Mutations in a nanobody designed against a GRAM domain-containing protein

The target was a GRAM domain-containing protein from Nitrososphaerota.

Target sequence: MISLKNGEKITKSFDAKSKLGNGILYITNLGIVFEAKMKGLILELPFTILRTFEAKKKNILLLSWDEPDKSQRFSLECKVEHAKAVENEIQLANQEFASKTSDF

Starting nanobody, numbered sequentially along the chain: EVQLVESGGGLVQPGGSLRLSCAASGFTISDFPMSWVRQAPGKGLEWIGRIFILGLTAYNPSLKSLVTISRDNSKNTLYLQMNSLRAEDTATYYCARLDILTNEPEYWGQGTTVTVSS

Folding the sequences together gives this model.
């Protein structure tokens, strides 16, 4: 079970399927989390490393990110019920994150 | 070069507390999930818990009330706070850096030994 600390908030969650397994895609104020429920695997994509989040089809969301120690971009396709709606929610959270990290 | 160096182990009385440190070099600890694992004499590895990149924590349910994982990003150091220690907590304690995608340990420290004895 994911336990939230240090100002992280889940704003939305969606049932999702991926090559990592079936689970839940969480949108937080700091990034995206995919929990593969049967495997207990947690993929964390902070907005600082997340590069794309794009509805490819009605029910396919493409996520991509850069890892700090590696010179390649990684990606994951997530099957979700309404991919464009999920994309829009991620965009809203990403914009909110960016506005708070650049306040002067 | 990625290195993890545990410290803070030693002899402690039952009921005591101890904080272990894991000093990281060659990478920024807030960029990776990190884990604590222990091995009692003659036993296999036992997962203690992990700290997520975003700062969340998850624990082995049997240890959850006894341990707290934290990190200090300014010192690039991971911590394990242990309370109410018992003889069965005698073990070598390791920290590990986990792969972001697979969550499997990629790098391990050498371990620090905790002995709980009256």
């Amino acid at each position: 079970m994911i336990s939230l600390k240090n100002g992280e908030k889940i704003t939305k969650s969606f049932d999702a399927k991926s090559k990592l397994g079936n689970g839940i895609l969480y949108i937080t104020n700091l990034g995206i989390v995919f929990e593969a429920k049967m495997k207990g695997l947690i993929l964390e994509l902070p907005f600082t490393i997340l590069r794309t989040f794009e509805a490819k089809k009605k029910n396919i969301l493409l996520l991509s990110w850069d890892e700090p120690d590696k010179s390649q971009r990684f990606s994951l396709e997530c099957k979700v019920e309404h991919a464009k709606a999920v994309e829009n929610e991620i965009q809203l959270a990403n914009q909110e994150f960016a506005s708070k990290t650049s306040d002067f | 070069e990625v290195q993890l160096v545990e410290s803070g182990g030693g002899l402690v009385q039952p009921g005591g507390s101890l904080r272990l440190s894991c000093a990281a070099s060659g990478f920024t600890i807030s960029d990776f999930p990190m884990s604590w694992v222990r091995q009692a004499p003659g036993k296999g590895l036992e997962w203690i818990g992990r700290i997520f990149i975003l700062g969340l924590t998850a624990y082995n349910p049997s240890l959850k009330s006894l341990v707290t994982i934290s990190r200090d990003n300014s010192k690039n150091t991971l911590y394990l706070q242990m309370n109410s220690l018992r003889a069965e907590d005698t073990a070598t304690y390791y920290c590990a850096r986990l792969d972001i995608l697979t969550n499997e340990p990629e790098y391990w420290g050498q371990g620090t030994t905790v002995t709980v004895s009256s």

All structures and binding changes were computed, and none was checked by experiment.

The first design carried Thr102Val in the binder's CDR3 and was predicted to bind less well than the start, which remained the reference (the best design so far). Thr102 had only grazed target Leu41, yet replacing its hydroxyl with a methyl left no reliably modelled complex. That marginal contact did not explain the loss.

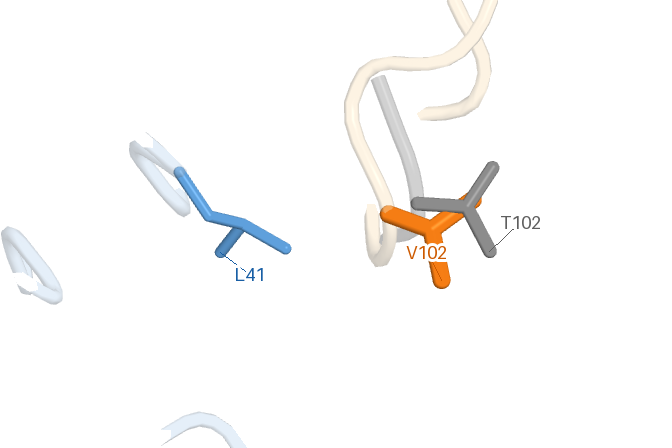
Thr102Val near target Leu41, with the old side chain in gray, the new one in orange and the target residue in blue. Only one of the repeated predictions is pictured each time, with dashes for its possible hydrogen bonds; the text counts only contacts that most of the models share.

Leu54Met in CDR2 was computed to be about equivalent to the reference and was not kept. Both residues packed against target Glu8 and Leu30 and made a backbone hydrogen bond to Glu44. Methionine exchanged packing with target Pro46 for Gly31, Val33 and Glu44, while binder Phe32 lost contact with target Asp69, apparently an even trade.

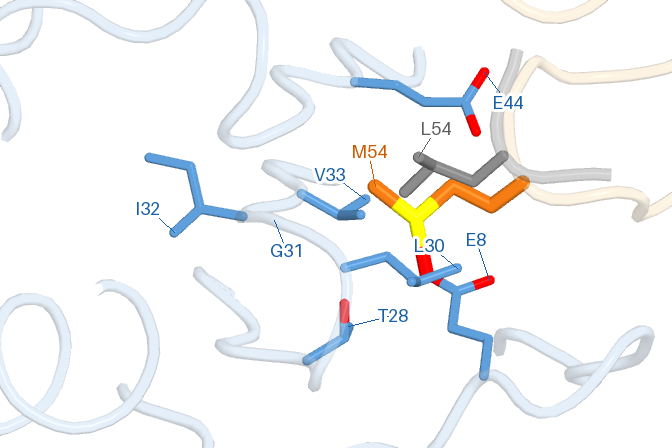
Leu54Met among target Glu8, Leu30, Gly31, Val33 and Glu44.

The CDR2 set Phe52Tyr/Gly55Lys/Leu56Ile was predicted to underperform the reference and was dropped. Phe52 had rested on target Ile42 and Glu44, Gly55 had brushed Lys5, and Leu56 had lain against Ile2, Ser3 and Leu4. The variant could not be placed with confidence, and no single mutation could be blamed.

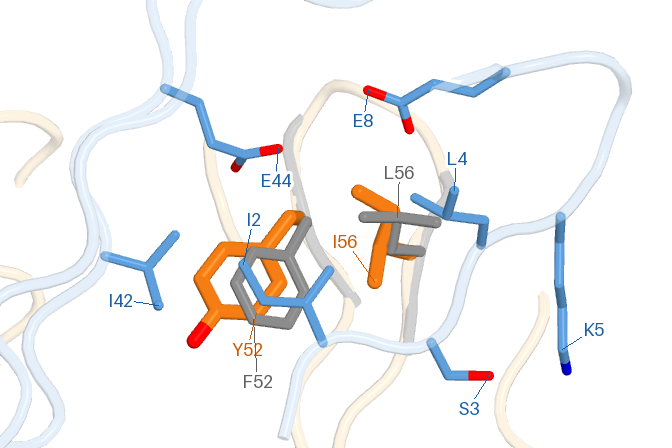
Leu56Ile and Phe52Tyr laid onto the earlier pose, near target Ile2, Ser3, Leu4, Ile42 and Glu44.

For Pro33Asn in CDR1, predicted binding was lower, so proline stayed. It had made only a glancing contact with target Glu44, and the variant's binding mode was uncertain. Its rigid ring may have mattered mainly for loop shape.

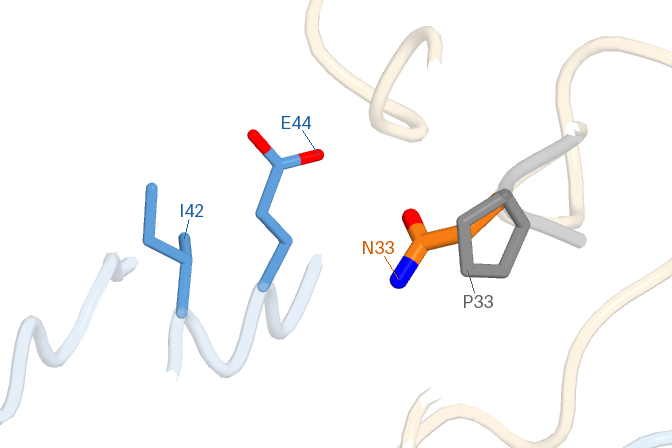
Pro33Asn near target Ile42 and Glu44.

The Asn103Tyr variant's affinity was estimated to be below that of the reference, which stood. Asn103 in CDR3 had formed a hydrogen bond to the backbone of target Ile42. Tyrosine gave no dependable model, perhaps because its large ring could not fit where the small amide had.

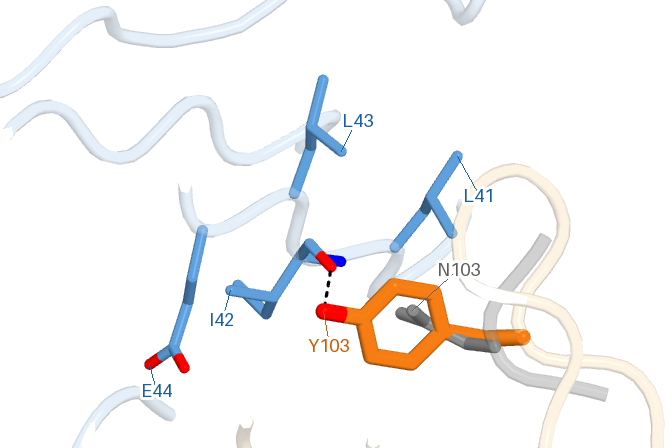
Asn103Tyr beside target Leu41, Ile42, Leu43 and Glu44.

The modelled interaction between the target and the Phe32Ser/Leu54Gly/Ile100Thr variant suffered, and the set was discarded. Phe32 had packed against target Pro68 and Asp69, Leu54 against Glu8, Leu30 and Pro46, and Ile100 against Glu67. Removing nonpolar surface from all three CDRs plausibly weakened this packing, although the new pose was unresolved and the individual effects could not be separated.

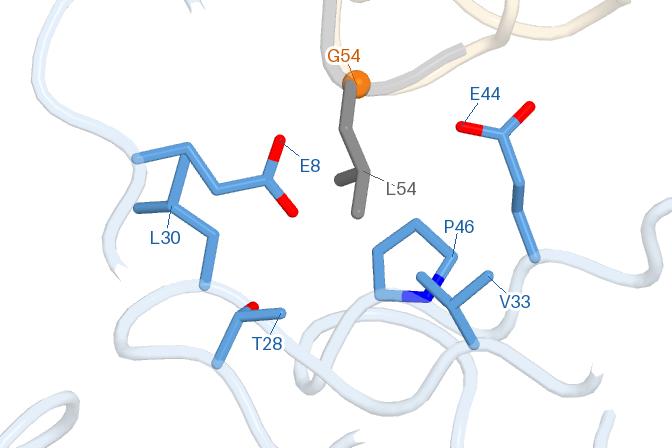
Leu54Gly laid onto the earlier pose, near target Glu8, Leu30, Glu44 and Pro46.

The next design, Phe52Lys/Ile53Arg/Thr102Tyr, was predicted to impair binding and was not retained. Phe52 and Ile53 had together covered target Ile42, Glu44 and Pro46, whereas Thr102 had scarcely reached Leu41. No trustworthy complex emerged. Positive charges near target Glu44 may not have repaid the lost hydrophobic packing, but the tyrosine could also have contributed.

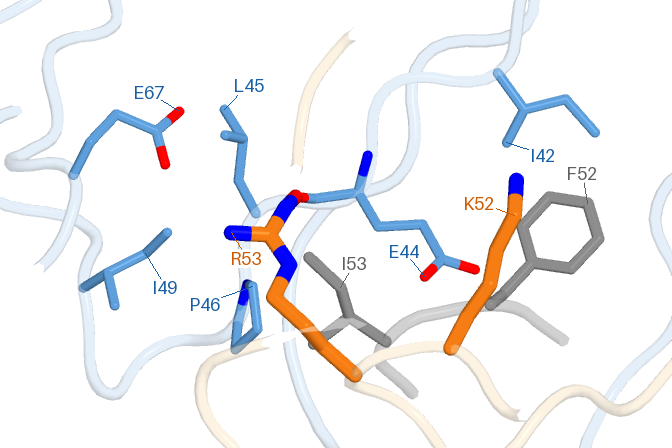
Ile53Arg and Phe52Lys near target Ile42, Glu44, Pro46 and Glu67.

Leu56Arg in CDR2 was computed to be better than the reference and replaced it. Leucine had simply packed against target Ile2, Ser3 and Leu4. Arginine contacted target Ile2 and Lys5, hydrogen-bonded to the Ser3 backbone and formed salt bridges with both Glu8 and Glu44. Binder Gly55 also gained a backbone hydrogen bond to target Lys5. The long, positively charged side chain appeared well matched to this pair of acids.

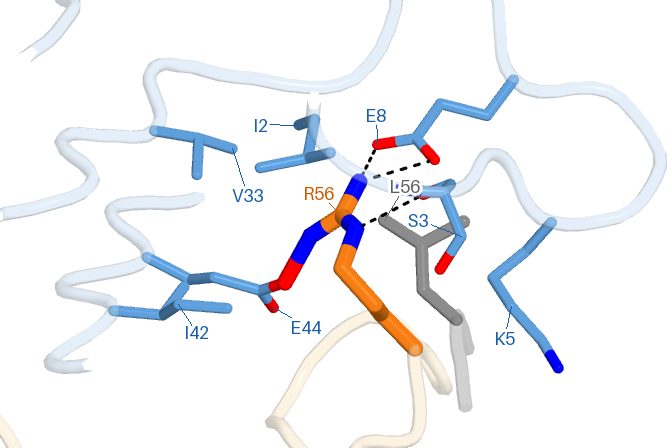
Leu56Arg among target Ile2, Ser3, Lys5, Glu8 and Glu44.

The set Asp31Arg/Asp99Glu/Glu104Pro was predicted to outperform the reference and was carried forward. In CDR1, residue 31 traded packing against target Pro68 for a salt bridge with Asp69. In CDR3, Glu99 paired with target Lys70 and lay near the like-charged Glu67, as aspartate had, while residue 104 had no stable target contact in either form. Binder Ile100 gained packing with target Ile49 and Trp65 and a backbone hydrogen bond to Glu67, although binder Arg56 lost contact with Ile2 and Asn103 lost its hydrogen bond. This design alone could not apportion the gain.

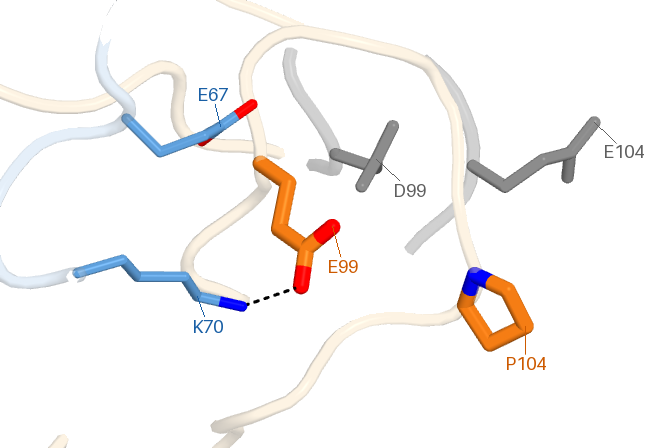
Asp99Glu and Glu104Pro with target Glu67 and Lys70.

For Glu99Pro, predicted binding held roughly steady, and glutamate was retained. Proline only skimmed target Glu67 and Lys70, so it removed a repulsion and a salt bridge that may have offset each other. Elsewhere in the binder, Arg31 lost its salt bridge, Ile100 lost contact with target Pro68, and Glu106 came near target Glu67, with no evident net cost.

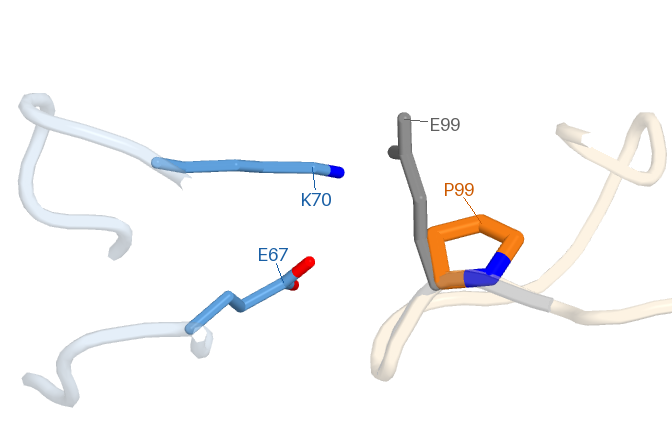
Glu99Pro near target Glu67 and Lys70.

The Pro104Glu variant's affinity was estimated to be higher, making this reversion the new reference. Neither residue contacted the target consistently. Binder Arg50 and Thr57 gained backbone-mediated hydrogen bonds with target Gly40 and Ser3, respectively, and Arg31 settled against Pro68, while the Arg31 and Glu99 salt bridges and the packing of Ile100 with target Ile49 disappeared. The effect was probably indirect, through CDR3 shape, and it suggested that the earlier triple mutant owed its gain to position 31, position 99 or both.

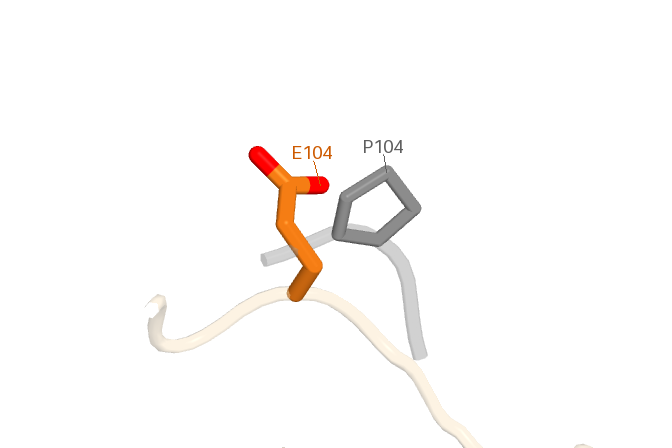
Pro104Glu with the old binder laid onto the new pose and no target residue close enough to be drawn.

The modelled interaction between the target and the Phe52Leu variant weakened, so phenylalanine stayed. Leucine still packed against target Ile42 and Glu44, but the binder lost the Arg50 and Thr57 hydrogen bonds and the contact of Phe32 with target Asp69. The larger, flat ring may have helped to seat the surrounding loops.

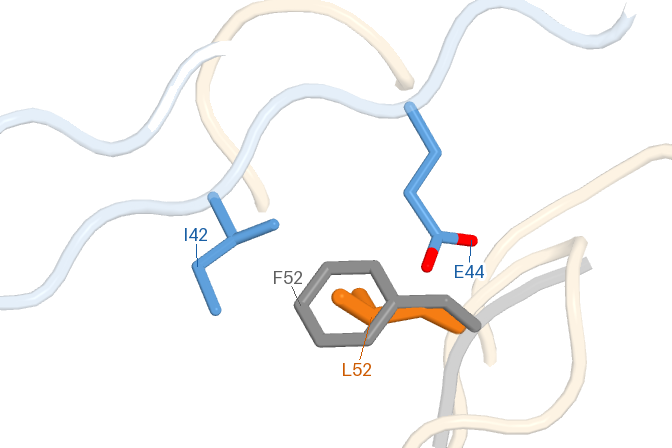
Phe52Leu beside target Ile42 and Glu44.

Phe32Trp in CDR1 was predicted to help binding, and this design became the reference. Phenylalanine had covered target Pro68 and Asp69; tryptophan kept both and added Glu67 and Lys70. The broader indole ring probably buried more of this target loop, whose charged residues also offer nonpolar carbon atoms for packing.

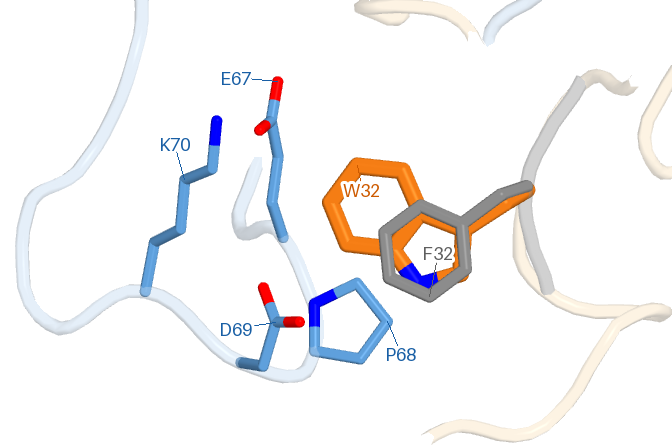
Phe32Trp beside target Glu67, Pro68, Asp69 and Lys70.

Arg56Lys was computed to be far worse than the reference and was rejected. Lysine packed against target Ile2 and Ser3 and kept the Glu8 salt bridge, but lost the bridge to Glu44 and the hydrogen bond to Ser3. Binder Thr57 also lost its bond to Ser3. Charge alone seemed insufficient, presumably because a single amine could not span the partners reached by arginine's branched guanidinium group.

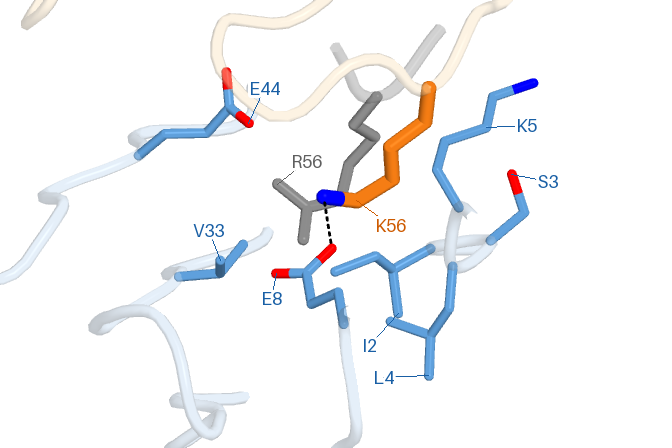
Arg56Lys among target Ile2, Ser3, Glu8 and Glu44.

Trp32Asp was predicted to underperform the reference and was not kept. Packing across the target loop from Glu67 to Lys70 gave way to a negative charge near Asp69. Lost surface and electrostatic repulsion probably both contributed.

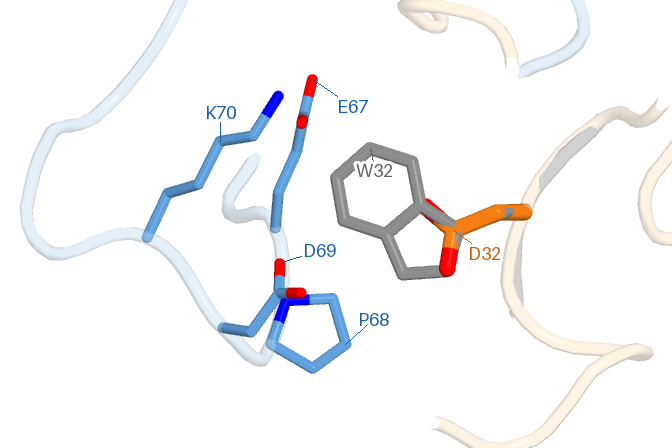
Trp32Asp beside target Glu67, Pro68, Asp69 and Lys70.

For Arg56Gly, predicted binding was much lower, and arginine stayed. Glycine made only faint contact with target Ser3, Leu4 and Lys5. Both salt bridges vanished, as did the hydrogen bonds from binder residues 56 and 57 to target Ser3. Added packing of binder Ile53 against Glu44 evidently did not compensate, which supported an anchoring role for arginine.

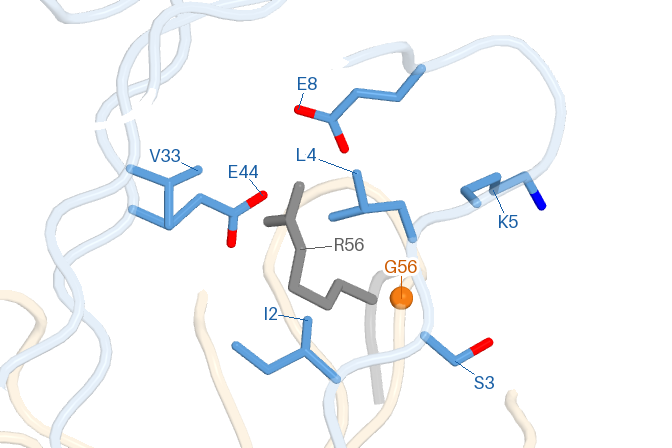
Arg56Gly near target Ser3, Leu4, Lys5, Glu8 and Glu44.

The Ile100Arg variant's affinity was estimated to be far below that of the reference, which was unchanged. Ile100 in CDR3 had packed against target Glu67, but arginine yielded no credible complex despite its complementary charge. The nearby target residues Leu43, Leu45, Ile49 and Trp65 are hydrophobic and may have accommodated a long, charged side chain poorly.

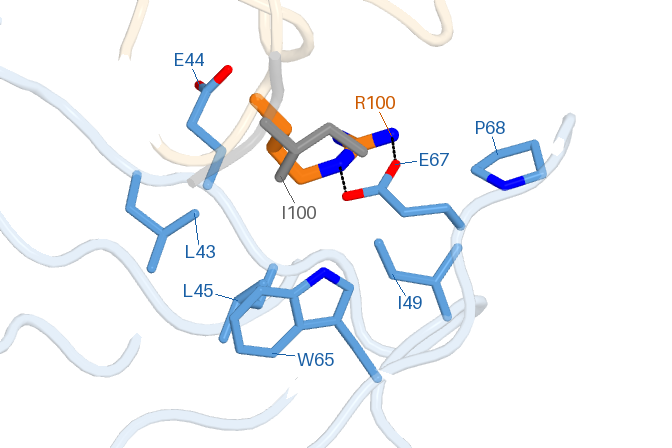
Ile100Arg among target Leu43, Leu45, Ile49, Trp65 and Glu67.

The modelled interaction between the target and the Ile100Pro variant suffered greatly, and isoleucine was retained. Its packing against target Glu67 had no clear counterpart, because the variant could not be positioned reliably. Proline is nonpolar, but it is shorter, restricts the backbone and lacks an amide hydrogen, any of which might have disturbed the loop's fit.

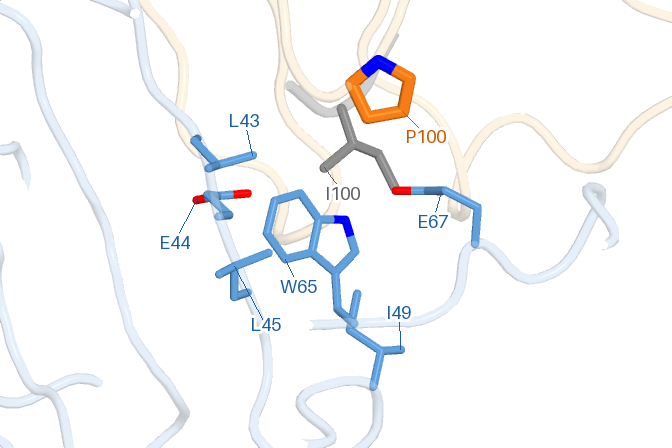
Ile100Pro among target Leu43, Leu45, Ile49, Trp65 and Glu67.

The best design overall carried Asp31Arg/Phe32Trp/Leu56Arg/Asp99Glu. It was predicted to bind far better than the start, and its interface was modelled with confidence.

Final sequence: EVQLVESGGGLVQPGGSLRLSCAASGFTISRWPMSWVRQAPGKGLEWIGRIFILGRTAYNPSLKSLVTISRDNSKNTLYLQMNSLRAEDTATYYCARLEILTNEPEYWGQGTTVTVSS

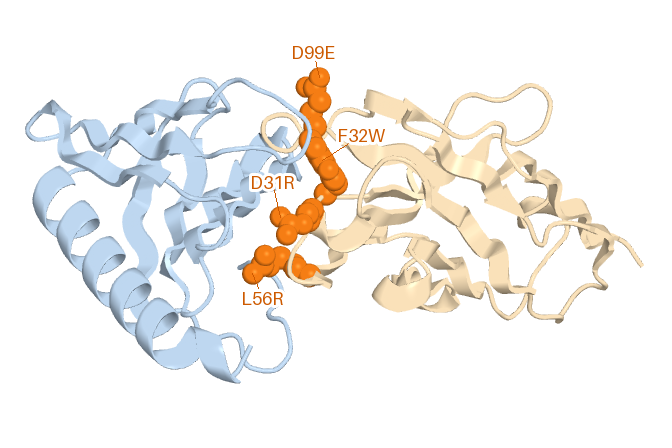
The final complex, with the target in pale blue, the binder in pale orange and side chains that differ from the start as orange spheres.

Taken together, the predictions favored a binder that engaged the target strand around Ile42 and Glu44, the N-terminal segment and the loop from Glu67 to Lys70. In CDR2, they favored arginine at 56 to bridge target Glu8 and Glu44, phenylalanine at 52, and hydrophobic residues at 53 and 54 with backbone hydrogen bonds to Glu44. In CDR1, they favored a large aromatic residue at 32, with tryptophan the best tested. In CDR3, the preferred design kept isoleucine at 100 and asparagine at 103. Binder Leu101 packed against target Leu20, Leu43 and Trp65, and Arg97 paired with Asp69, although neither was varied.

Binder positions 54 and 99 tolerated methionine and proline, respectively. The predictions argued most strongly against lysine or glycine at 56 and arginine or proline at 100. They also disfavored aspartate at 32, leucine at 52, tyrosine at 103, and the mutations Pro33Asn, Thr102Val and Glu104Pro, even though those three positions had little or no contact with the target.